# Design review: a helical minibinder against PTS transporter subunit EIIB

The starting design was a 92-residue minibinder that laid its second and third helices across the strands and neighbouring loops of its target, the PTS transporter subunit EIIB from Bacillota. All structures and outcomes here were computed rather than measured.

Target sequence, possibly a single domain: MNDKELAKKIYDLVGGSENIDSAMYCATRLKVMVRDKSKVKIKEIENLPKVKGSFFNAGQYQIILGTGLVDKVYDEFAPLLKGSSSSGEPTTKKF

Starting binder: DEKEEMKESLKAMLRYARRKKKKLKGSNSKKGKQMKAILDDFEAEFEAFERRLDEAGDDEGIIRELIYEFEDMTEDFDGFKEYAREARRESN

Structure prediction before any mutation:
Amino acid sequence: MNDKELAKKIYDLVGGSENIDSAMYCATRLKVMVRDKSKVKIKEIENLPKVKGSFFNAGQYQIILGTGLVDKVYDEFAPLLKGSSSSGEPTTKKF
Amino acid sequence: DEKEEMKESLKAMLRYARRKKKKLKGSNSKKGKQMKAILDDFEAEFEAFERRLDEAGDDEGIIRELIYEFEDMTEDFDGFKEYAREARRESN
């Protein structure tokens, strides 16, 4: 599965643009602020290749992809948020 | 000194992460393996941050930026700890 396919599956499994407020990443994790945690298909996401694990920090769903992958997946993930308010805006804090 | 406070906090978080990983030693469950992977990720992040603190020296501008990152990192770890606590309750 390439990075674009992985990003699309994550996007769909977290509930798509209707369930995503924003996305950002750190050195190893993709961080997705979601509107409704119950719409996130956690087990399916954790079964995707290259996903090492996931957890919630309150309403922010964090997916561990590891160094070198997360930035590539984010680059494919961010365009999918087109049409959402403030979507695709990263934090100013990066590694 | 804010830099030394962050270093002490990092050491405490590292000890916690390592202790939790040790309790998961020998776990073959998928949830146990995933919890270990999350803790590995945090441990690596804390160790990398500690190096960045040392490399910053006395540069107040860099230290100020690191304080913001430290706050985010601490919030993420606290959130994970609450998440893990909730997961244990659901398995009872």
């Amino acid at each position: 599965m390439n990075d674009k396919e992985l990003a699309k599956k994550i996007y769909d499994l977290v509930g798509g643009s209707e369930n995503i407020d924003s996305a950002m990443y750190c050195a190893t994790r993709l961080k997705v602020m979601v509107r409704d945690k119950s719409k996130v298909k956690i087990k399916e996401i954790e079964n995707l290749p290259k996903v090492k694990g996931s957890f919630f920090n309150a309403g922010q769903y964090q997916i561990i992809l590891g160094t070198g992958l997360v930035d590539k997946v984010y680059d494919e993930f961010a365009p999918l948020l087109k049409g959402s308010s403030s979507s695709g805006e990263p934090t100013t804090k990066k590694f | 000194d804010e830099k030394e406070e962050m270093k002490e906090s990092l050491k405490a978080m590292l000890r916690y992460a390592r202790r939790k990983k040790k309790k998961l030693k020998g776990s073959n469950s998928k949830k146990g393996k995933q919890m270990k992977a999350i803790l590995d990720d945090f441990e690596a992040e804390f160790e990398a941050f500690e190096r960045r603190l040392d490399e910053a020296g006395d540069d107040e501008g860099i230290i100020r930026e690191l304080i913001y990152e430290f706050e985010d990192m601490t919030e993420d770890f606290d959130g994970f700890k609450e998440y893990a606590r909730e997961a244990r309750r659901e398995s009872n």

Binder residues Ile38, Phe42, Phe80 and Tyr83 gathered around target Phe55. Beside this hydrophobic patch, binder Asp41, Glu45 and Asp76 formed salt bridges with target Arg29. At the edges, binder Lys30 reached target Asn47, and binder Asp72 paired with target Lys93.

## The strand face and its rim

The first candidate changed binder Arg52 to Ala and Glu75 to Ser. Arg52 had rested against target Phe95, while Glu75 only grazed target Asn57. Predicted binding surpassed that of the starting design, and both replacements were kept. Ser75 hydrogen-bonded to Asn57, with the backbone also taking part. Ala52 made no steady contact, but binder Phe49 now met Phe95. The short serine probably suited Asn57 better, though either replacement could have supplied the gain.

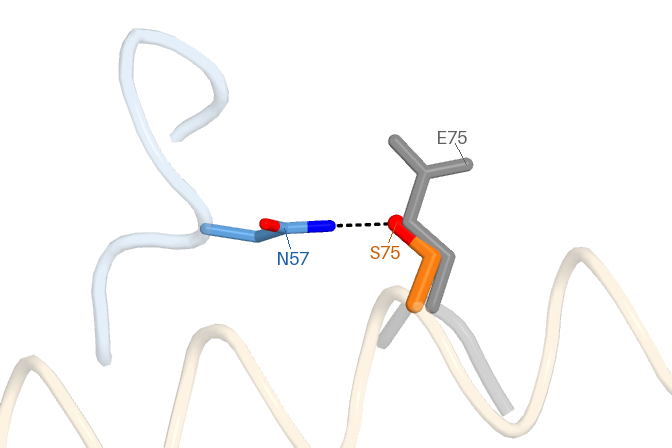
Glu75 to Ser beside target Asn57, with the old side chain in gray, the new one in orange and the target in blue. Each close-up shows one of several predicted models, with close polar atoms joined by dashes; the text goes by what most predictions agree on, which may be fewer bonds.

Next came binder Ile38 to Phe and Phe42 to Val. Both original residues touched target Phe55, with Ile38 also against target Ile64 and Phe42 against target Arg29. Introducing the pair sharply lowered predicted affinity. The binder could not be placed reliably, leaving no contacts to interpret. Moving the aromatic bulk one helical turn may have spoiled the fit around Phe55.

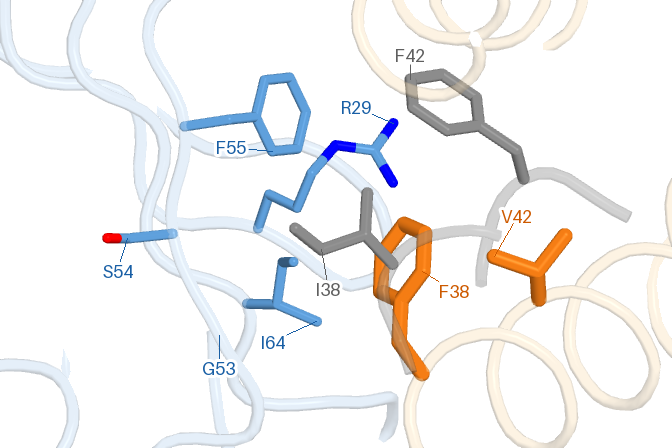
Ile38 to Phe and Phe42 to Val, with target Arg29, Phe55 and Ile64.

Binder Asp41 to Ser was combined with Asp72 to Glu. Besides its salt bridge, Asp41 had hydrogen-bonded to target Thr28 and touched target Ile64; Asp72 by now had no steady partner. The predicted effect on binding was favorable, and both were carried forward. Ser41 hydrogen-bonded to target Thr28 and Arg29, while Glu72 stayed free. Binder Gln34 gained target Gly53, and binder Ala52 and Leu66 reached target Phe95. A small hydroxyl may have been cheaper to bury than a carboxylate, although its effect was not isolated.

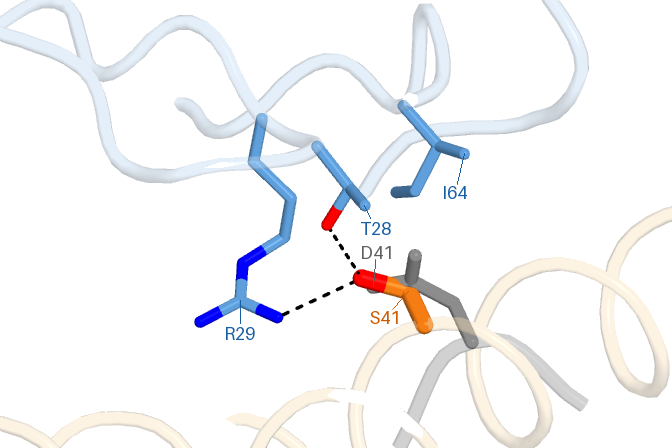
Asp41 to Ser among target Thr28, Arg29 and Ile64.

## Around target Arg29 and Asn57

The next candidate carried binder Phe42 to Gln and Tyr83 to Met. Phe42 had lain against target Arg29 and Phe55, and Tyr83 against target Phe55 and Phe56. Modelled binding fell far behind that of the best design so far. The binder shifted, with Gln42 only brushing Arg29 and Met83 meeting target Phe55 and Asn57. Binder Ala37 and Leu66 lost their contacts. The aromatic rings had probably helped seat the helices.

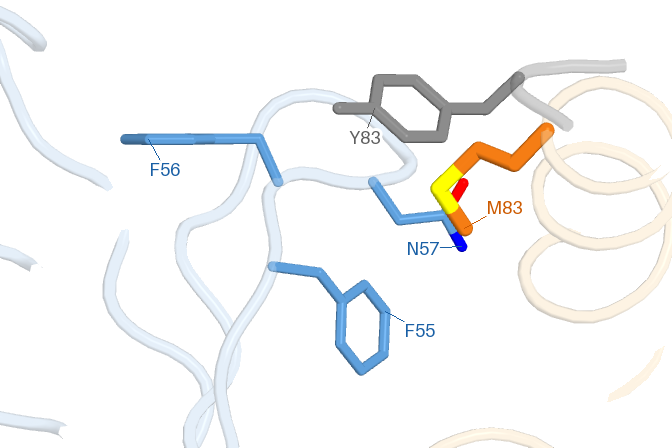
Tyr83 to Met near target Phe55, Phe56 and Asn57, with the old binder laid onto the new pose.

Binder Phe42 to Asp was paired with Glu45 to Met. Both old residues had engaged target Arg29, with Phe42 also touching target Phe55 and Glu45 touching target Phe95. These replacements greatly reduced computed affinity, and no dependable bound arrangement emerged. Placing a charge beside Phe55 while removing an established salt bridge was a plausible cause.

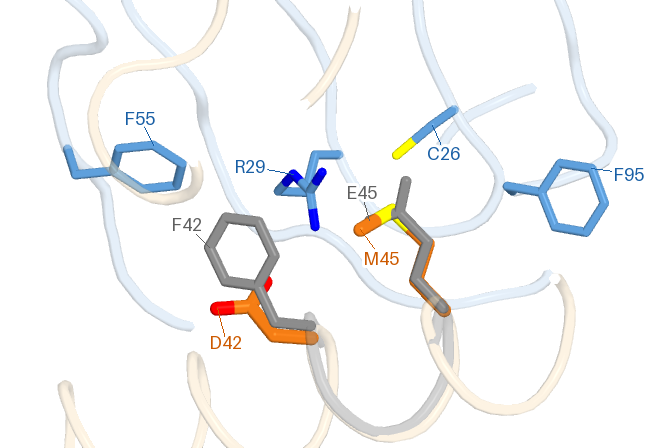
Glu45 to Met and Phe42 to Asp near target Arg29, Phe55 and Phe95, with the variant laid onto the earlier design's pose.

Another candidate changed binder Gln34 to Leu and Asp76 to Phe. Gln34 had touched target Glu46 and Gly53. Asp76 had formed salt bridges with target Arg29 and Lys31 and hydrogen bonds with target Asn57 and Gln62. The prediction was strongly unfavorable, and the complex was too uncertain to read. Losing Asp76 seemed the likelier cause, since a phenyl ring could replace none of those polar bonds.

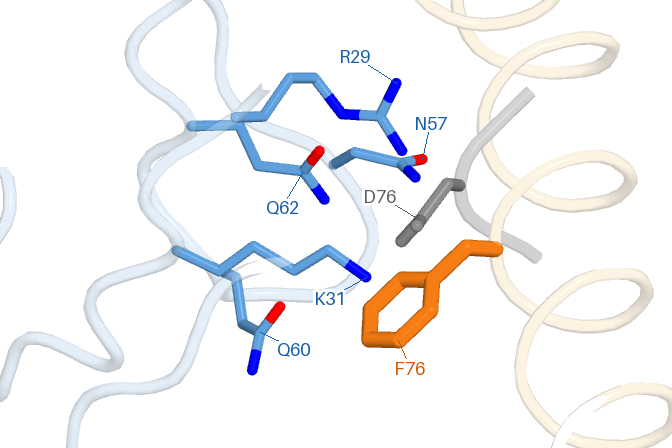
Asp76 to Phe among target Arg29, Lys31, Asn57 and Gln62.

Binder Ser41 to Gln and Ser75 to Asp followed. Ser41 had hydrogen-bonded to target Thr28 and Arg29, and Ser75 to target Asn57. Predicted binding trailed the best design so far by a wide margin. Gln41 touched target Thr28 and Ile64 without hydrogen bonding. Asp75 still bonded to Asn57, but the backbone bond vanished, as did binder Asp76's bond to that residue. These sites appeared to prefer compact hydroxyl side chains.

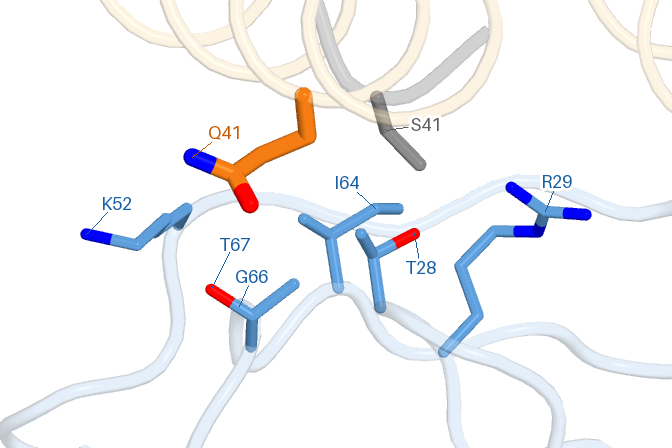
Ser41 to Gln near target Thr28, Arg29 and Ile64.

Binder Ala52 to Pro came with Ser75 to Ala. Ala52 had touched target Phe95, and Ser75 had bonded to target Asn57. Introducing them lowered expected affinity. Pro52 still met Phe95, but binder Leu66 no longer did. Ala75 scarcely reached Asn57, and binder Asp76 again lost its bond there. The missing hydroxyl, proline's strain on a helix, or both could have been responsible.

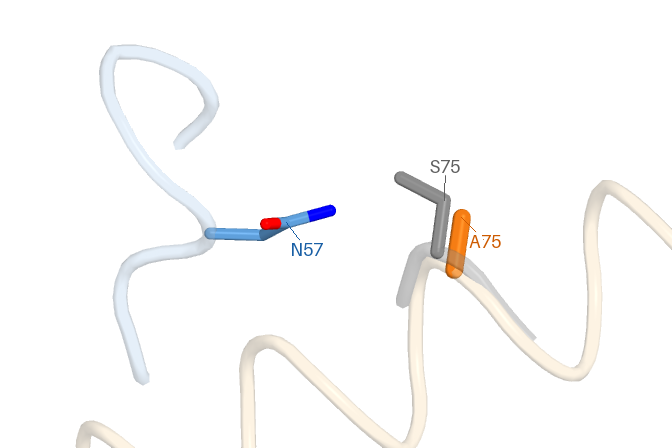
Ser75 to Ala beside target Asn57.

## Around target Phe55 and Ile64

Binder Lys30 to Ala was tried with Ile38 to Phe. Lys30 had hydrogen-bonded to target Asn47, and Ile38 had sat against target Phe55 and Ile64. The computed effect was strongly unfavorable. Ala30 made no steady contact. Phe38 kept the isoleucine's partners and added target Gly53 and Ser54, but binder Ala37 lost target Lys52 and binder Tyr83 lost target Phe56. The larger ring may have displaced its neighbours, compounding the lost hydrogen bond.

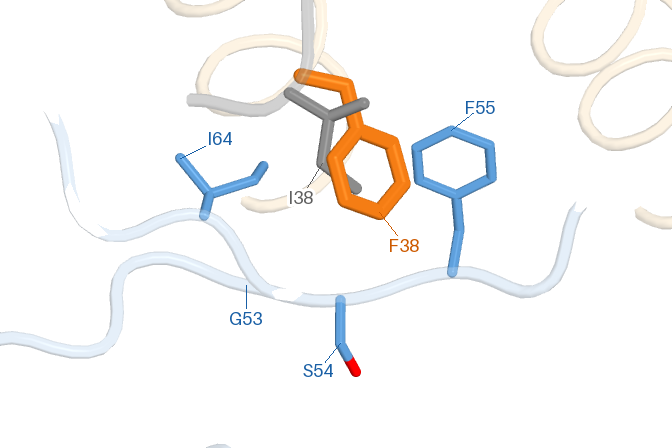
Ile38 to Phe with target Gly53, Ser54, Phe55 and Ile64.

The next replacements were binder Ser41 to Pro and Leu66 to Phe. Ser41 had bonded to target Thr28 and Arg29, while Leu66 leaned on target Phe95. Predicted binding was far weaker than for the best design so far, with no trustworthy placement of the binder. Proline lacks both a hydroxyl and a backbone NH, so it may have disrupted the interface and the helix together.

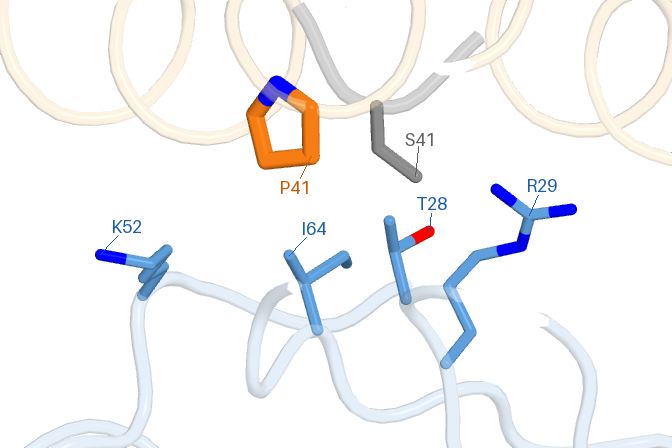
Ser41 to Pro near target Thr28, Arg29, Lys52 and Ile64.

Binder Lys30 to Gly and Ile38 to Ala revisited the residues that met target Asn47 and the target's Phe55 and Ile64, respectively. The pair lowered modelled affinity. Gly30 had no steady partner, and Ala38 kept Phe55 but lost Ile64. Nearby, binder Gln34 and Ala37 also lost contacts. Alanine was probably too short to fill the site, and glycine may have loosened the helix.

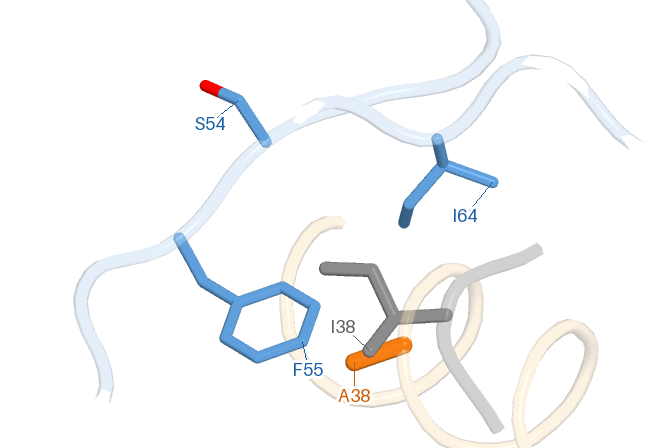
Ile38 to Ala with target Ser54, Phe55 and Ile64.

Binder Leu66 to Phe was then joined by Tyr83 to Leu. Leu66 had touched target Phe95, and Tyr83 had covered target Phe55 and Phe56. The predicted effect on binding was heavily unfavorable. Phe66 made no lasting contact, and Leu83 only skimmed the tyrosine's former partners. Hydrophobic character alone seemed insufficient without the shape to reach these rings.

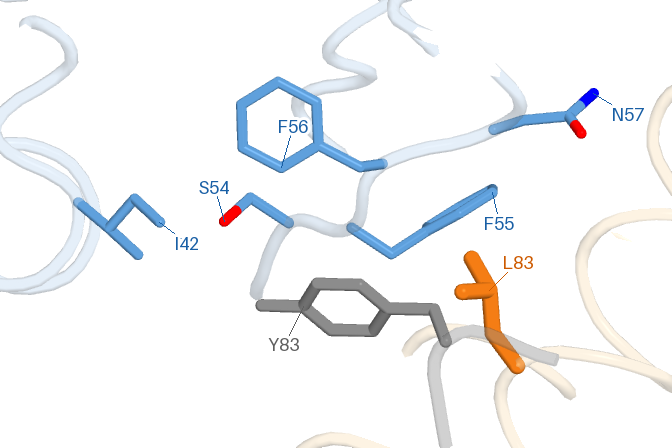
Tyr83 to Leu near target Phe55, Phe56 and Asn57.

Binder Ile38 to Trp accompanied Phe49 to Thr. Ile38 had contacted target Phe55 and Ile64, and Phe49 had contacted target Phe95. Computed binding fell well short of the best design so far. Trp38 touched target Gly53, Ser54 and Ile64 and hydrogen-bonded to the Ser54 backbone, but lost Phe55. Binder Thr49, Ala52 and Leu66 all lacked steady contact with Phe95. The new bond apparently could not offset poorer packing at both patches.

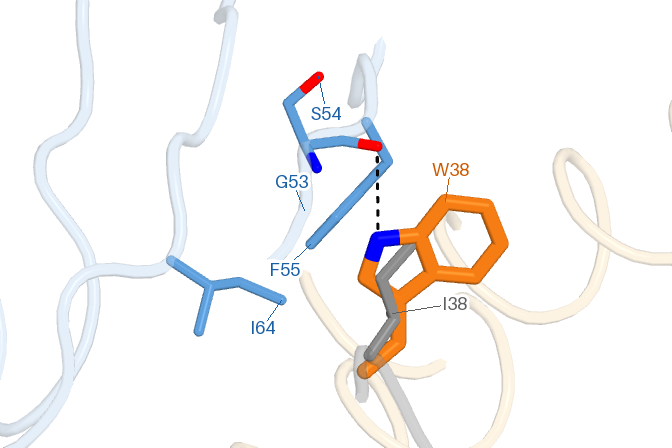
Ile38 to Trp with target Gly53, Ser54, Phe55 and Ile64.

Binder Ile38 to His was paired with Glu69 to Tyr. Ile38 had met target Phe55 and Ile64, while Glu69 lay against target Phe95. Introducing them reduced predicted affinity. His38 retained the old partners and added target Ser54, and Tyr69 traded Phe95 for target Lys93. Binder Tyr83 lost target Phe56, and binder Asp76 lost its bond to target Asn57. A ring at position 38 may again have unsettled other contacts.

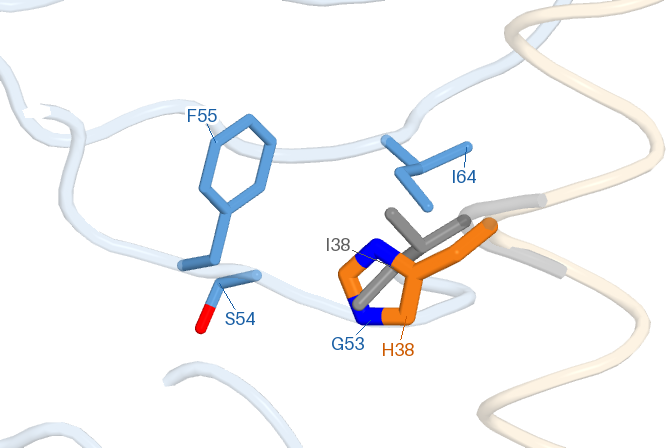
Ile38 to His with target Gly53, Ser54, Phe55 and Ile64.

## The target's loops and C-terminal tail

The next candidate changed binder Glu45 to Trp and Glu69 to His. Both glutamates had touched target Phe95, and Glu45 had formed a salt bridge with target Arg29. The prediction was markedly unfavorable. Trp45 lay against Arg29 and Phe95, His69 met target Thr92 and Phe95, and binder Phe42 lost Arg29. Packing against the arginine was probably a poor substitute for pairing with its charge.

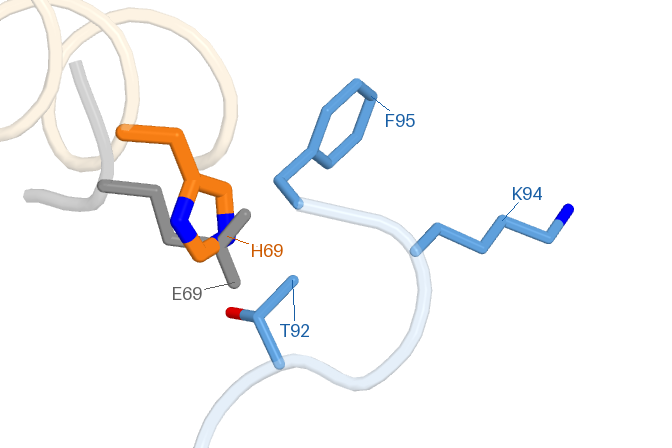
Glu69 to His near target Thr92, Lys94 and Phe95.

Binder Ala44 to Tyr came with Glu69 to Asp. Ala44 had made no steady contact, and Glu69 had touched target Phe95. Predicted binding surpassed that of the best design so far, and both replacements were kept. Tyr44 reached target Ala27, Thr28 and Thr67, while Asp69 retained Phe95. Covering unused loop surface with a large ring was a plausible source of the gain, although Asp69 may have contributed.

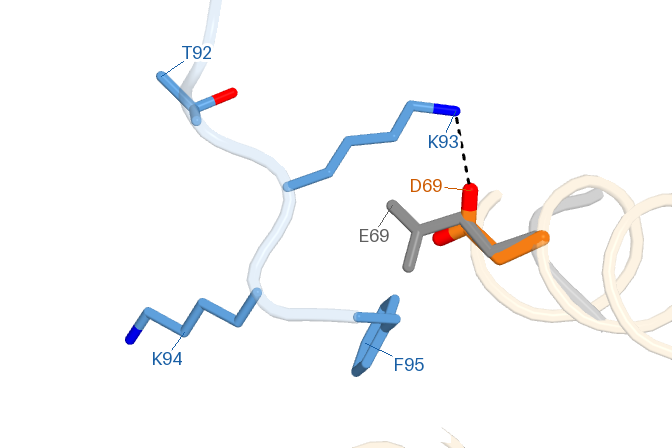
Glu69 to Asp near target Thr92, Lys93, Lys94 and Phe95.

Binder Gln34 to Leu was combined with Phe49 to Leu. Gln34 had touched target Glu46 and Gly53, and Phe49 had touched target Phe95. The pair left expected affinity about the same and was not adopted. Leu34 kept Glu46 and Leu49 kept Phe95. Binder Met73 also reached Phe95, and binder Glu45 gained a hydrogen bond to target Thr28. This apparent tolerance supported Asp76 to Phe as the cause of the earlier loss involving Leu34.

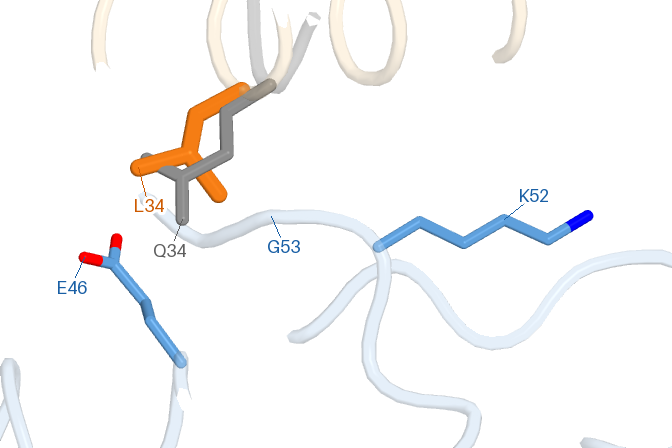
Gln34 to Leu with target Glu46, Lys52 and Gly53.

## The middle of the binder's second helix

Binder Ile38 to Val was tried with Glu45 to Asp. Ile38 had met target Phe55 and Ile64, and Glu45 had engaged target Arg29 and Phe95. The predicted effect was neutral, and neither was kept. Val38 held the same partners and added target Gly53. Asp45 preserved the salt bridge and the Phe95 contact, although binder Ala52 and Leu66 lost Phe95 as binder Met73 gained it. Shortening seemed acceptable where the chemistry was conserved.

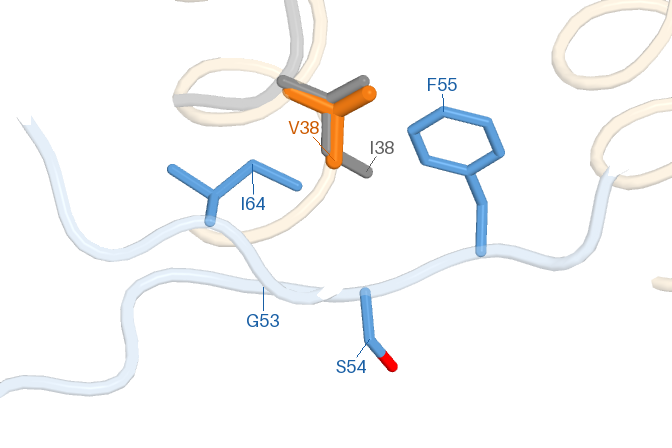
Ile38 to Val with target Gly53, Ser54, Phe55 and Ile64.

Binder Glu8 to Arg was paired with Ile38 to Val. Glu8, on the first helix, had no steady target contact, while Ile38 rested on target Phe55 and Ile64. Modelled binding resembled that of the best design so far, which stayed in place. Arg8 found no partner, Val38 again added target Gly53, and binder Tyr44 lost target Ala27. Valine thus appeared a fair substitute for isoleucine.

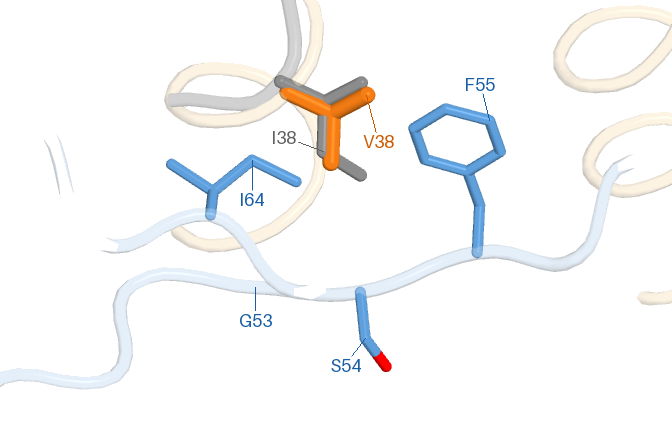
Ile38 to Val beside target Gly53, Ser54, Phe55 and Ile64.

## The interface as a whole

The best design overall carried binder Asp41 to Ser, Ala44 to Tyr, Arg52 to Ala, Glu69 to Asp, Asp72 to Glu and Glu75 to Ser. Its predicted binding was far better than the starting design's, and its interface was modelled with confidence.

Final binder: DEKEEMKESLKAMLRYARRKKKKLKGSNSKKGKQMKAILDSFEYEFEAFERALDEAGDDEGIIRELIYDFEEMTSDFDGFKEYAREARRESN

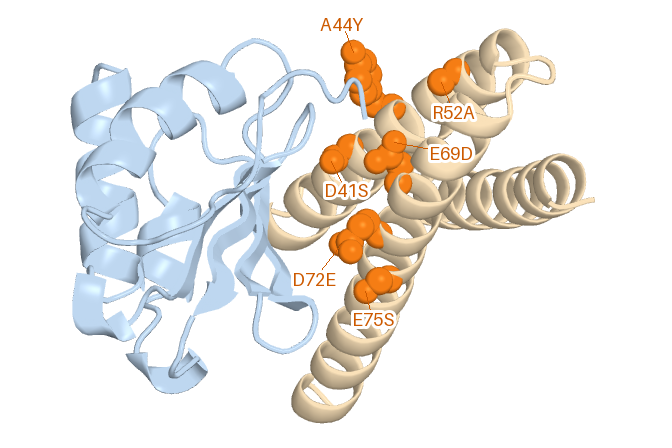
The final complex, with the target in pale blue, the binder in pale orange and side chains that differ from the start as orange spheres.

Because replacements came in pairs, preferences at single positions remained inferences. Around target Phe55, the predictions favored aromatic residues at binder positions 42 and 83, alongside the unvaried binder Phe80, and a branched aliphatic residue, Ile or Val, at 38. Around target Arg29, Lys31 and Asn57, they favored Asp at binder position 76, Glu or Asp at 45, and Ser at 41 and 75. At the edges, they favored binder Tyr44 over the target's loops, and Phe or Leu at binder position 49 with Leu at 66 near target Phe95. Binder Lys30 was only replaced together with Ile38, so its own importance remained open.

The predictions disfavored candidates with rings or alanine at binder position 38, proline in the second helix, or hydrophobic residues in place of the acids at 45 and 76. Overall, they favored reaching new surface while keeping the Phe55 patch and its neighbouring polar network intact.